Mutations at the interface of a nanobody with a bacterial HMA domain-containing protein

Target, an HMA domain-containing protein: MYKTIVGIEGMACGMCEEHICSTIKKAFEVNKVKASRSKKCAEIITELPLDEKAVRDAIAPTGYEVTSFACVEEAPKKGFFAKLFG

Starting nanobody (the binder), numbered sequentially rather than by an antibody scheme: QVQLVESGGGSVQAGGSLRLSCAASGTTDNIYYMGWFRQAPGKEREGVAALNTVSGTTYYADSVKGRFTVSLDNAKNTVYLQMNSLKPEDTALYYCAAREFLPIGGLLYPARVYWGQGTQVTVSA

Modelled complex:
């Protein structure tokens, strides 16, 4: 599983959190998404890494600002080298 | 297409150091992981160290953690393996590998893996 943390400015209320989540769910096949206005981010769980450009392009029409992007593998699995390079 | 060329292998005595280099050429824009593998005679090839080319996150096999350091020079498209405190057990043919991903539908799909020809490291007692 990959965890993507997207920094987001402009979420003023709980409806903004749901708007971000629905936008992400419409654009990508995600396992889970959670937006937090207090943390100013969205956390996205996927089977494969998310493409940064695609995420920024998906959020741009909402008018919220993407301030950061980080995508990492959530807890390295056994056989990491064989899976990733095999 | 990506070509990988390793260098820096050689013979050293136990406790010594070597620095391996892997120069990548060609279309490297979609290479998201680069790393080092090794294969000793009579053994299966094993992962040694790797890094994510975007985040800089590094990964190490337990057997080399604390002794080996993987790093990337983006300007030269070159990944390095600094090997310190070498042991006879580190003797192997060392391979560079690069993992391509292709963006499809906003997700990165694993694509081709590129391999170098290998560079020999021999550590004498």
């Amino acid at each position: 599983m990959y965890k993507t943390i997207v920094g987001i400015e402009g979420m003023a209320c709980g409806m903004c959190e749901e708007h971000i989540c629905s936008t992400i769910k419409k654009a990508f096949e995600v396992n889970k998404v959670k937006a937090s206005r207090s943390k100013k981010c969205a956390e996205i769980i996927t089977e494969l890494p998310l493409d940064e450009k695609a995420v920024r392009d998906a959020i741009a029409p909402t008018g919220y600002e993407v301030t950061s992007f980080a995508c990492v593998e959530e807890a390295p699995k056994k056989g990491f080298f064989a899976k990733l390079f095999g | 297409q990506v070509q990988l060329v390793e260098s820096g292998g050689g013979s050293v005595q136990a406790g010594g150091s070597l620095r391996l280099s892997c120069a990548a050429s060609g279309t490297t824009d979609n290479i998201y992981y680069m790393g080092w593998f090794r294969q000793a005679p009579g053994k299966e090839r094993e992962g040694v160290a790797a890094l994510n080319t975007v985040s800089g996150t590094t990964y190490y096999a337990d057997s080399v953690k604390g002794r080996f350091t993987v790093s990337l020079d983006n300007a030269k498209n070159t990944v390095y393996l600094q090997m310190n405190s070498l042991k006879p057990e580190d003797t192997a043919l060392y391979y560079c590998a690069a993992r391509e991903f292709l963006p499809i539908g906003g997700l990165l799909y694993p694509a081709r893996v590129y391999w170098g020809q290998g560079t020999q490291v021999t550590v004498s007692a």

All structures and binding outcomes described here are computational predictions, not measurements.

(1) For the Tyr33Trp/Arg99Tyr/Gly106Tyr/Leu107Phe mutant, predicted affinity falls relative to the parent, here the starting nanobody. In the parent, binder Tyr33 and Arg99 lie against target Leu84 and Phe85, with Arg99 also hydrogen bonding to the backbone of Leu84 and Gly86. At a second patch, binder Gly106 makes a backbone hydrogen bond with target Asp51, and binder Leu107 rests on target Thr46, Leu48 and Leu50. The mutant cannot be placed reliably, perhaps because larger aromatic groups disturb both patches at once.

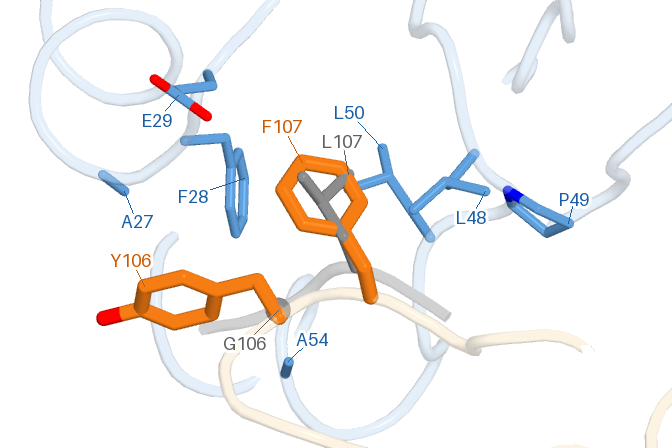
Binder Leu107Phe and Gly106Tyr near target Phe28, Leu48 and Leu50, with old side chains in gray, new ones in orange and target residues in blue. Dashes in these pictures mark polar contacts in a single prediction; the text goes by what most predictions agree on, which may be fewer bonds.

(2) The Phe101Gly/Leu107Ile mutant is predicted to bind less strongly than the parent. Binder Phe101, in CDR3, spans target Pro49 and Leu84, and glycine has no side chain to replace it. Isoleucine at binder position 107 remains hydrophobic but branches closer to the backbone. With no dependable model of the complex, their effects cannot be separated.

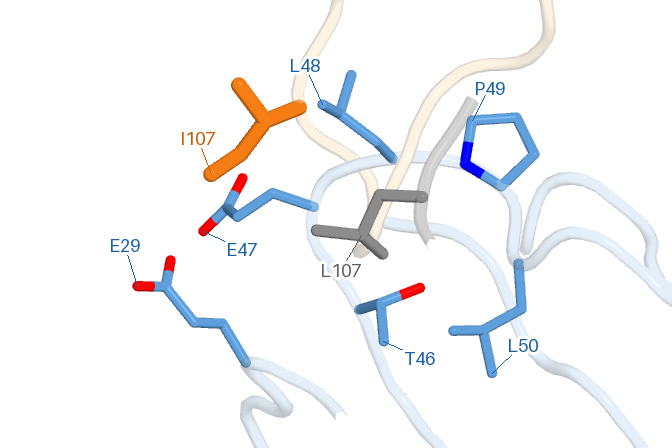
Binder Leu107Ile, superposed on the parent's pose, near target Thr46, Leu48 and Leu50.

(3) Arg99Lys/Leu108Val is predicted to underperform the parent. Binder Leu108 forms a backbone hydrogen bond with target Pro49 and lies along Pro49, Leu50 and Asp51, a stretch the shorter valine may cover poorly. Lysine keeps the charge of binder Arg99 but offers fewer hydrogen-bond donors. Although both mutations are conservative, the binding mode becomes uncertain.

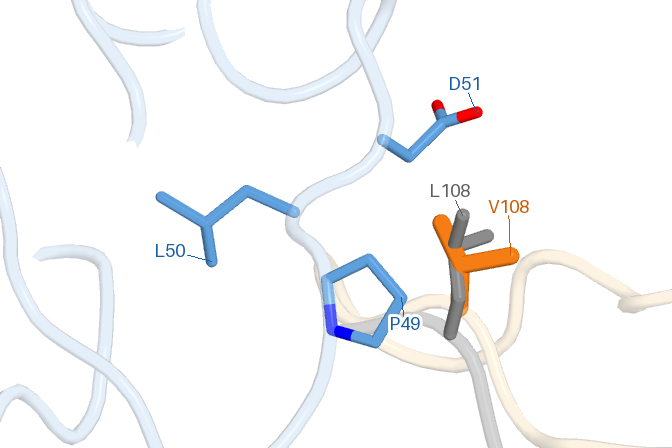
Binder Leu108Val beside target Pro49, Leu50 and Asp51.

(4) The predicted effect of Met34Leu/Val113Ala on binding is an improvement, and this mutant becomes the parent. Binder position 34, in CDR1, only grazes target Phe85 before and after, while shortening Val113 in CDR3 loosens its contact with that ring. Binder Ala50 also loses Phe85. The gains lie in CDR1, where Tyr32 now meets target Pro49, and Tyr33 hydrogen bonds to target Tyr2 and reaches Phe80. The benefit therefore seems indirect, perhaps a resettling of the loop, and cannot be assigned to either mutation.

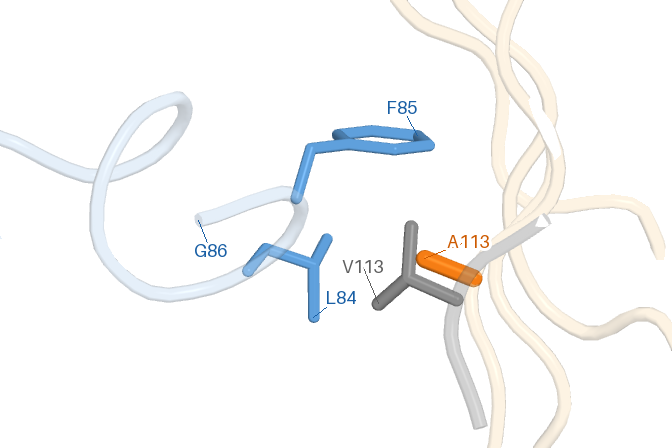
Binder Val113Ala beside target Leu84, Phe85 and Gly86.

(5) For Tyr33Phe/Leu107Pro, predicted affinity falls sharply against the parent. Phenylalanine lacks the hydroxyl with which binder Tyr33 can bond to target Tyr2. Proline constrains the CDR3 backbone and lacks leucine's reach towards target Thr46, Leu48 and Leu50. Either change could explain why no credible complex emerges.

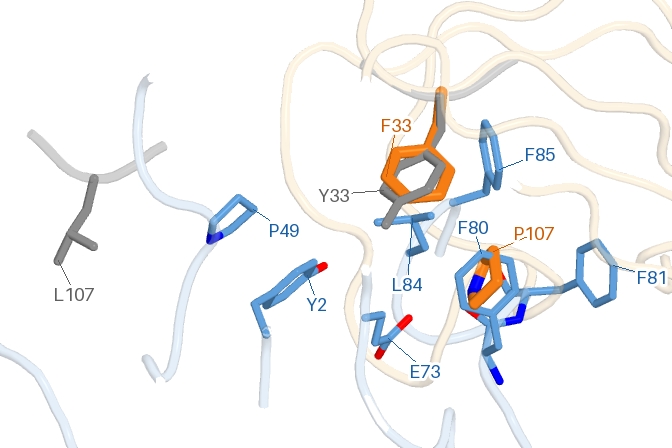
Binder Tyr33Phe and Leu107Pro, overlaid on the parent's pose, with target Tyr2, Pro49, Phe80 and Leu84.

(6) The Tyr59Met/Arg99Ile/Leu107Val/Leu108Val mutant is expected to bind much less strongly than the parent. It removes the ring of binder Tyr59, in CDR2, from target Pro76 and Phe80, and the side chain at binder position 99 that bonds to the target Leu84 backbone. It also shortens both CDR3 leucines along target residues 46 to 51. Its placement is unresolved, plausibly because so much of the interface changes together.

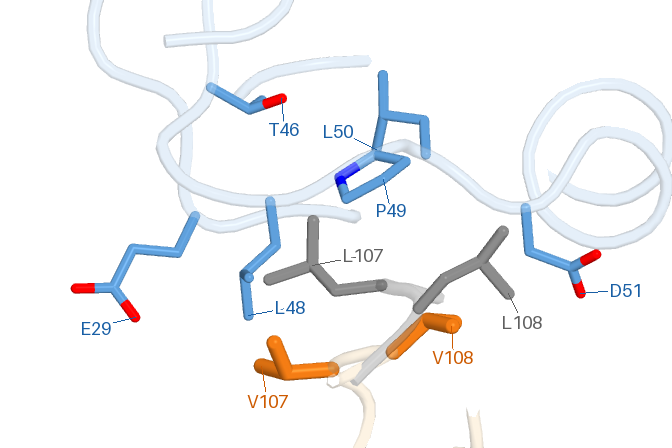
Binder Leu107Val and Leu108Val, superposed on the parent's pose, along target Leu48, Pro49 and Leu50.

(7) Tyr33Lys/Gly35Ser/Ala98Pro/Tyr109Arg is predicted to underperform the parent by a wide margin. Binder Tyr33 covers target Phe80, Leu84 and Phe85, and binder Tyr109 covers target Leu48, so two rings on nonpolar surfaces give way to charged groups. Binder Gly35 and Ala98 only skirt target Phe85. A poor chemical match seems likely, though there is no reliable structure to confirm it.

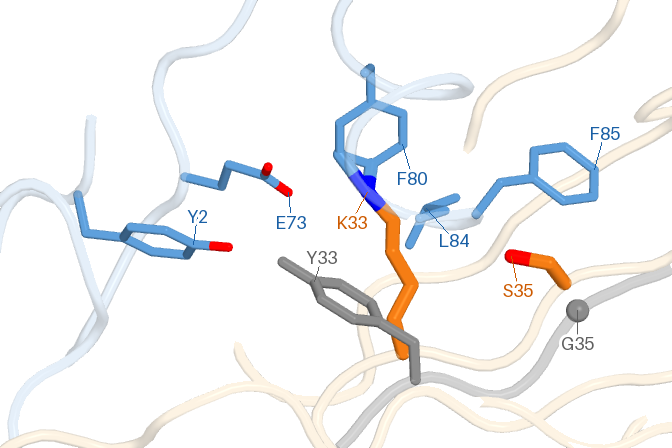
Binder Tyr33Lys and Gly35Ser near target Tyr2, Phe80, Leu84 and Phe85.

(8) The predicted effect of Tyr32Asn/Tyr33Phe/Tyr59Gly/Ala97Gly is a large reduction in binding relative to the parent. Every mutation takes something from the binder: the ring of Tyr32 on target Pro49, the hydroxyl of Tyr33, the ring of Tyr59 on target Pro76 and Phe80, and the methyl of Ala97 on target Phe85. The combined loss may be why no definite binding mode is found.

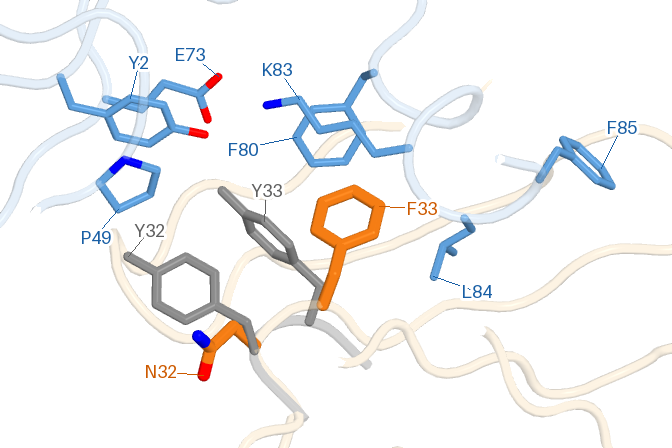
Binder Tyr33Phe and Tyr32Asn near target Tyr2, Pro49 and Phe80.

(9) For Leu34Phe/Pro103Ala/Leu107Phe/Leu108Asp, predicted affinity drops far below the parent's. Binder Pro103 and Leu108 both lie against target Asp51, so the mutant may loosen CDR3 while placing a negative charge beside a like charge. It also enlarges binder residues 34, near target Phe85, and 107, on target Leu48 and Leu50. Repulsion is plausible, but the modelled complex is too uncertain to show it.

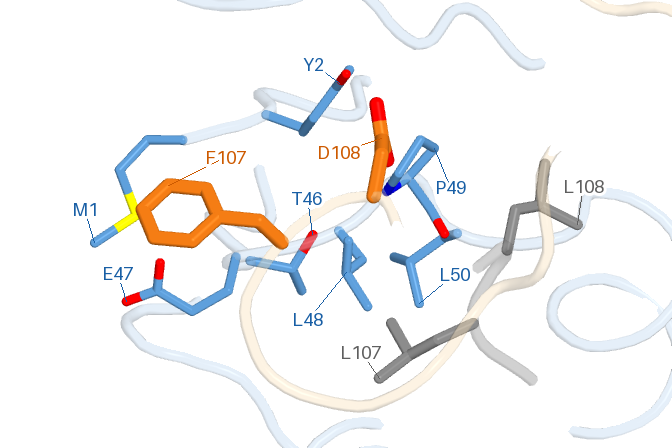
Binder Leu107Phe and Leu108Asp, overlaid on the parent's pose, near target Thr46, Leu48, Pro49 and Leu50.

(10) The Leu34Met/Leu107Gln mutant is computed to bind far more weakly than the parent, and its position on the target is undetermined. Binder residue 34, at the margin of target Phe85, simply returns to its starting identity. Suspicion falls more naturally on binder Gln107, which brings a polar amide to target Leu48 and Leu50, although the reversion may contribute.

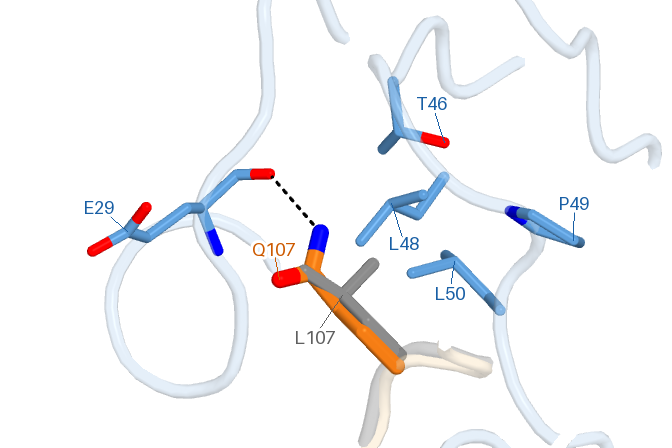
Binder Leu107Gln near target Thr46, Leu48 and Leu50.

(11) Leu34Met/Gly106Ile is predicted to fall well short of the parent. The same reversion now accompanies a β-branched residue at binder position 106, whose backbone bonds to target Asp51. Isoleucine allows fewer backbone conformations than glycine and might distort this segment, but no trustworthy model is obtained to test the idea.

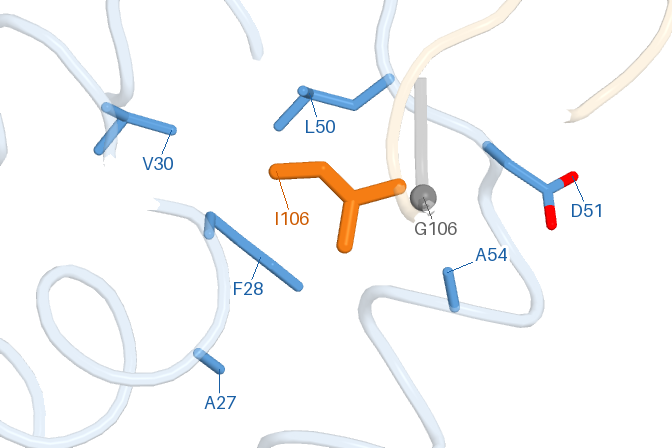
Binder Gly106Ile near target Phe28, Leu50 and Asp51.

(12) The predicted effect of Arg99Ile/Gly105Trp, judged against the parent, is a marked reduction in binding. Isoleucine cannot reproduce the side-chain hydrogen bond from binder Arg99 to the target Leu84 backbone. Tryptophan adds considerable bulk where binder Gly105 just brushes target Phe28. The mutant has no well-defined placement, and either mutation could be responsible.

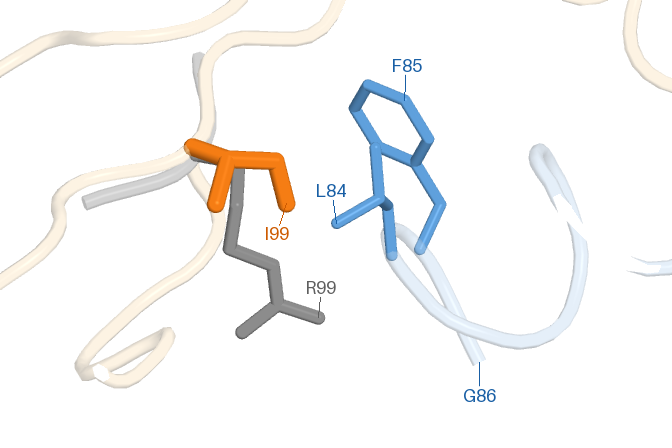
Binder Arg99Ile beside target Leu84, Phe85 and Gly86.

(13) For Gly106Tyr/Leu107Ile, predicted affinity falls relative to the parent. Binder Tyr106 keeps the backbone bond to target Asp51 and adds contact with Phe28, so glycine is not essential for that bond. Binder Ile107, however, retains only target Leu48, losing Thr46 and Leu50. In CDR1, Tyr32 leaves target Pro49 and Tyr33 loses its bond to target Tyr2. These losses apparently outweigh the new aromatic contact.

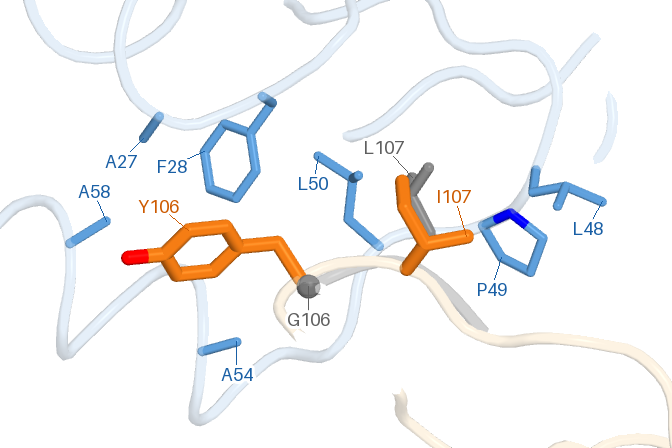
Binder Gly106Tyr and Leu107Ile near target Phe28, Leu48 and Leu50.

(14) The Tyr32Ile/Gly105Lys mutant is predicted to bind less strongly than the parent. Binder Tyr32 rests on target Pro49, a favorable pairing of rings, whereas Ile32 makes no persistent contact. Binder Lys105 merely grazes target Ala27 and Phe28. Although binder Leu108 regains target Leu50, this does not seem to repay the lost ring.

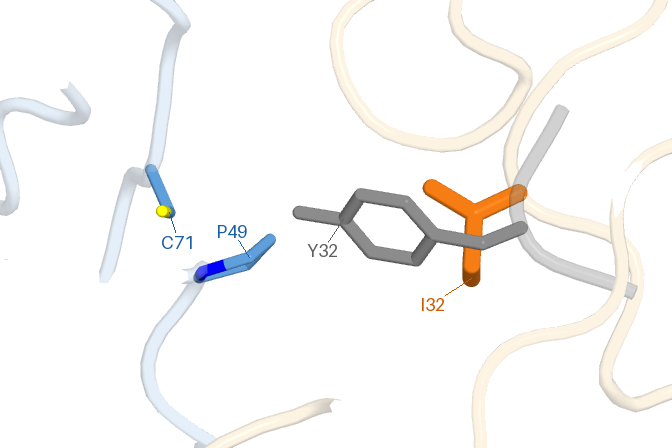
Binder Tyr32Ile with target Pro49 and Cys71.

(15) Tyr32Lys/Leu34Met/Ser55Gly/Leu107Gln is predicted to underperform the parent. Binder Lys32 loses target Pro49, binder Gln107 keeps only target Leu48, and binder Tyr33 parts from target Tyr2 and Phe80. Binder residues 34 and 55 remain peripheral. CDR2 meanwhile gains: Asn52 and Tyr59 hydrogen bond to the backbone of target Cys71 and Glu73, respectively, and Ala50 recovers target Phe85. This may explain why the decline is milder than in mutant 10, which shares two of the mutations.

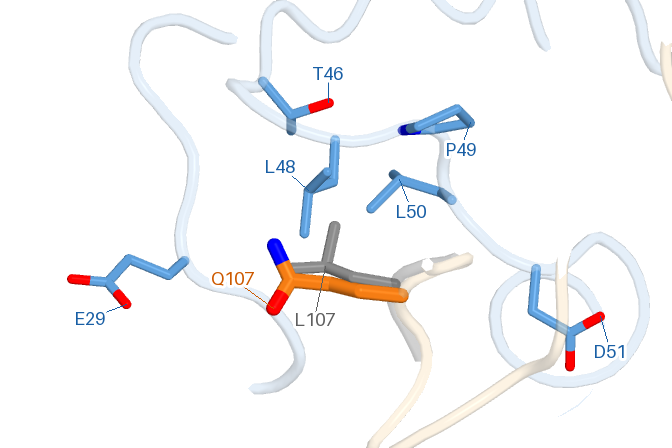
Binder Leu107Gln with target Thr46, Leu48, Pro49 and Leu50.

(16) The predicted effect of Leu34Met/Ala50Gly/Tyr59His/Arg99Lys on binding is a large improvement, and this mutant becomes the parent. Binder His59 keeps target Pro76 and Phe80 and adds Glu73 and Phe81, a mixed surface suited to a small polar ring. Binder Gly50, like Met34, only skims target Phe81, and the missing methyl may let the target helix settle differently. Consistent with a shift, binder Tyr33 exchanges target Phe85 for Glu73 and Phe81, and framework Phe37 reaches target Ala82.

Binder Lys99 preserves arginine's contacts with target Leu84 and Phe85, including the hydrogen bond. No mutation can be credited alone, but Lys99 and Met34 are evidently tolerated here, despite appearing in mutants predicted to be weaker.

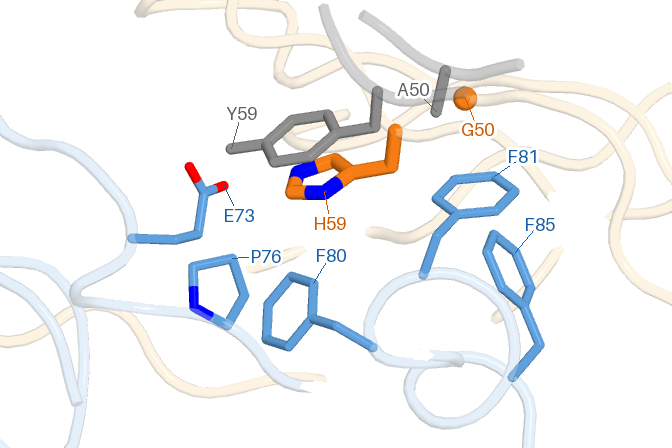
Binder Tyr59His and Ala50Gly near target Glu73, Pro76, Phe80 and Phe81.

(17) For Tyr33Met/Gly35Glu/Phe101Leu/Leu107His, predicted affinity falls steeply from the new parent's. Binder Tyr33 now hydrogen bonds to both target Tyr2 and Glu73, which methionine is ill equipped to do. Binder Glu35 brings charge near target Phe81, Leu101 removes the binder's ring from target Pro49, and binder His107 presents a polar group to target Leu48 and Leu50. No convincing complex results, so their shares are unknown.

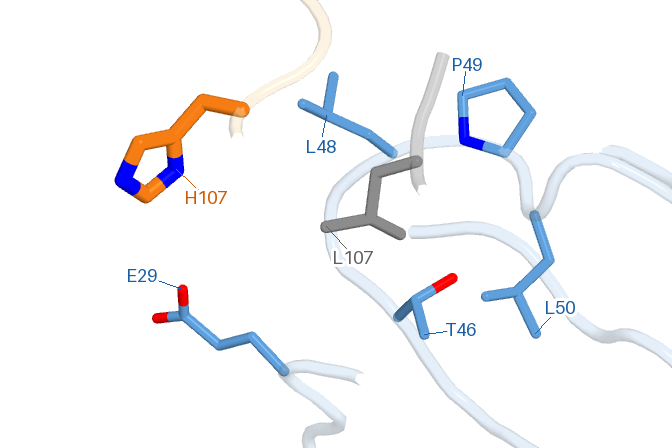
Binder Leu107His, superposed on the parent's pose, near target Thr46, Leu48 and Leu50.

(18) The Gly50Arg/Leu51Tyr/Asn52Asp/Leu107Phe mutant is expected to bind much less strongly than the parent. Binder Arg50 forms a salt bridge with target Glu73 and contacts Phe80, Phe81, Leu84 and Phe85, while binder Phe107 keeps all of leucine's partners and adds target Glu29. However, binder Asp52 loses asparagine's hydrogen bond to Glu73, perhaps through repulsion, and binder Tyr51 makes no lasting contact. Binder Tyr33 loses both hydrogen bonds, and binder Tyr32 leaves target Pro49. The added contacts appear not to compensate for this disrupted network.

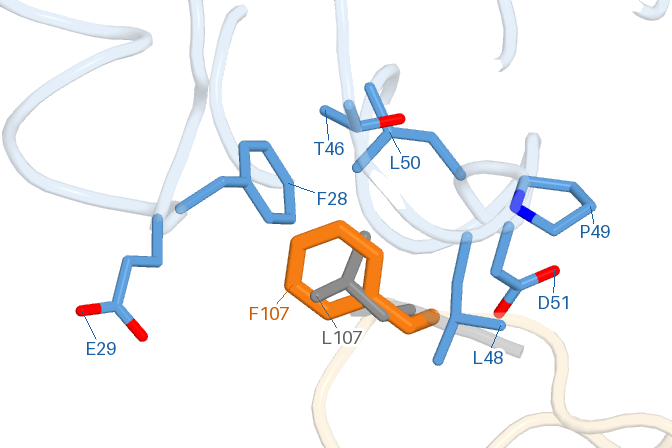
Binder Leu107Phe among target Glu29, Thr46, Leu48 and Leu50.

(19) Gly105Asp/Leu107Val is predicted to underperform the parent substantially. Binder Asp105 gives up glycine's faint contact with target Ala27 and Phe28. Binder Val107, like isoleucine and glutamine before it, holds only target Leu48, and binder Leu108 picks up target Leu50. Poorer filling of this patch is a likely cause, though the added charge may also matter.

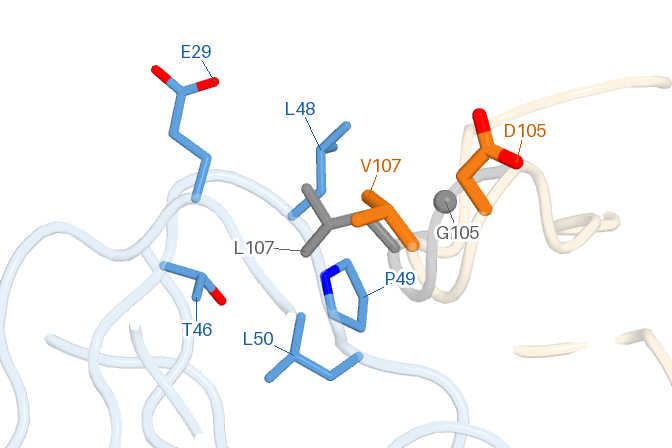
Binder Leu107Val and Gly105Asp with target Glu29, Thr46, Leu48 and Leu50.

The best design overall is mutant 16, predicted to bind far better than the starting nanobody through a confidently modelled interface. With position 34 restored to methionine, its net mutations are Ala50Gly/Tyr59His/Arg99Lys/Val113Ala.

Its sequence is: QVQLVESGGGSVQAGGSLRLSCAASGTTDNIYYMGWFRQAPGKEREGVAGLNTVSGTTHYADSVKGRFTVSLDNAKNTVYLQMNSLKPEDTALYYCAAKEFLPIGGLLYPARAYWGQGTQVTVSA

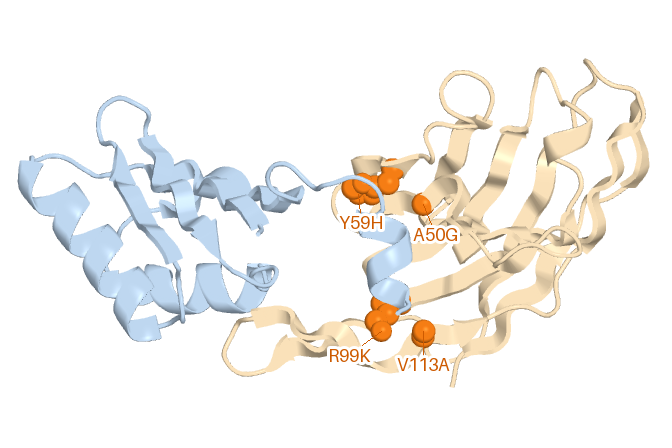
The whole final complex, with the target in pale blue, the binder in pale orange and side chains that differ from the start as orange spheres.

The predictions favor a binder that holds two largely nonpolar patches together. On the target's C-terminal helix, Phe80, Phe81, Leu84 and Phe85 take aromatic groups from binder Tyr33, Phe37, His59 and Trp115, with small residues at binder positions 50, 97 and 113. A long basic residue at binder position 99, lysine or arginine, lies along this helix and bonds to its backbone. At the polar rim, binder Tyr33 hydrogen bonds to target Tyr2 and Glu73, binder Asn52 also bonds to Glu73, and binder Asp62 pairs with target Lys78.

Along target residues 46 to 51, the predictions favor backbone hydrogen bonds from binder Gly106 and Leu108, binder Pro103 against target Asp51, and aromatic residues at binder positions 32, 101 and 109 over target Pro49 and Leu48. Binder position 107 is best served by leucine, which spans target Thr46, Leu48 and Leu50.

The predictions disfavor replacing binder Tyr32 or Tyr33, placing β-branched or polar residues at binder position 107, adding acids near target Asp51 or Glu73, and gaining contacts at the expense of established hydrogen bonds. Because every mutant combines several mutations, these preferences remain inferences from recurring patterns.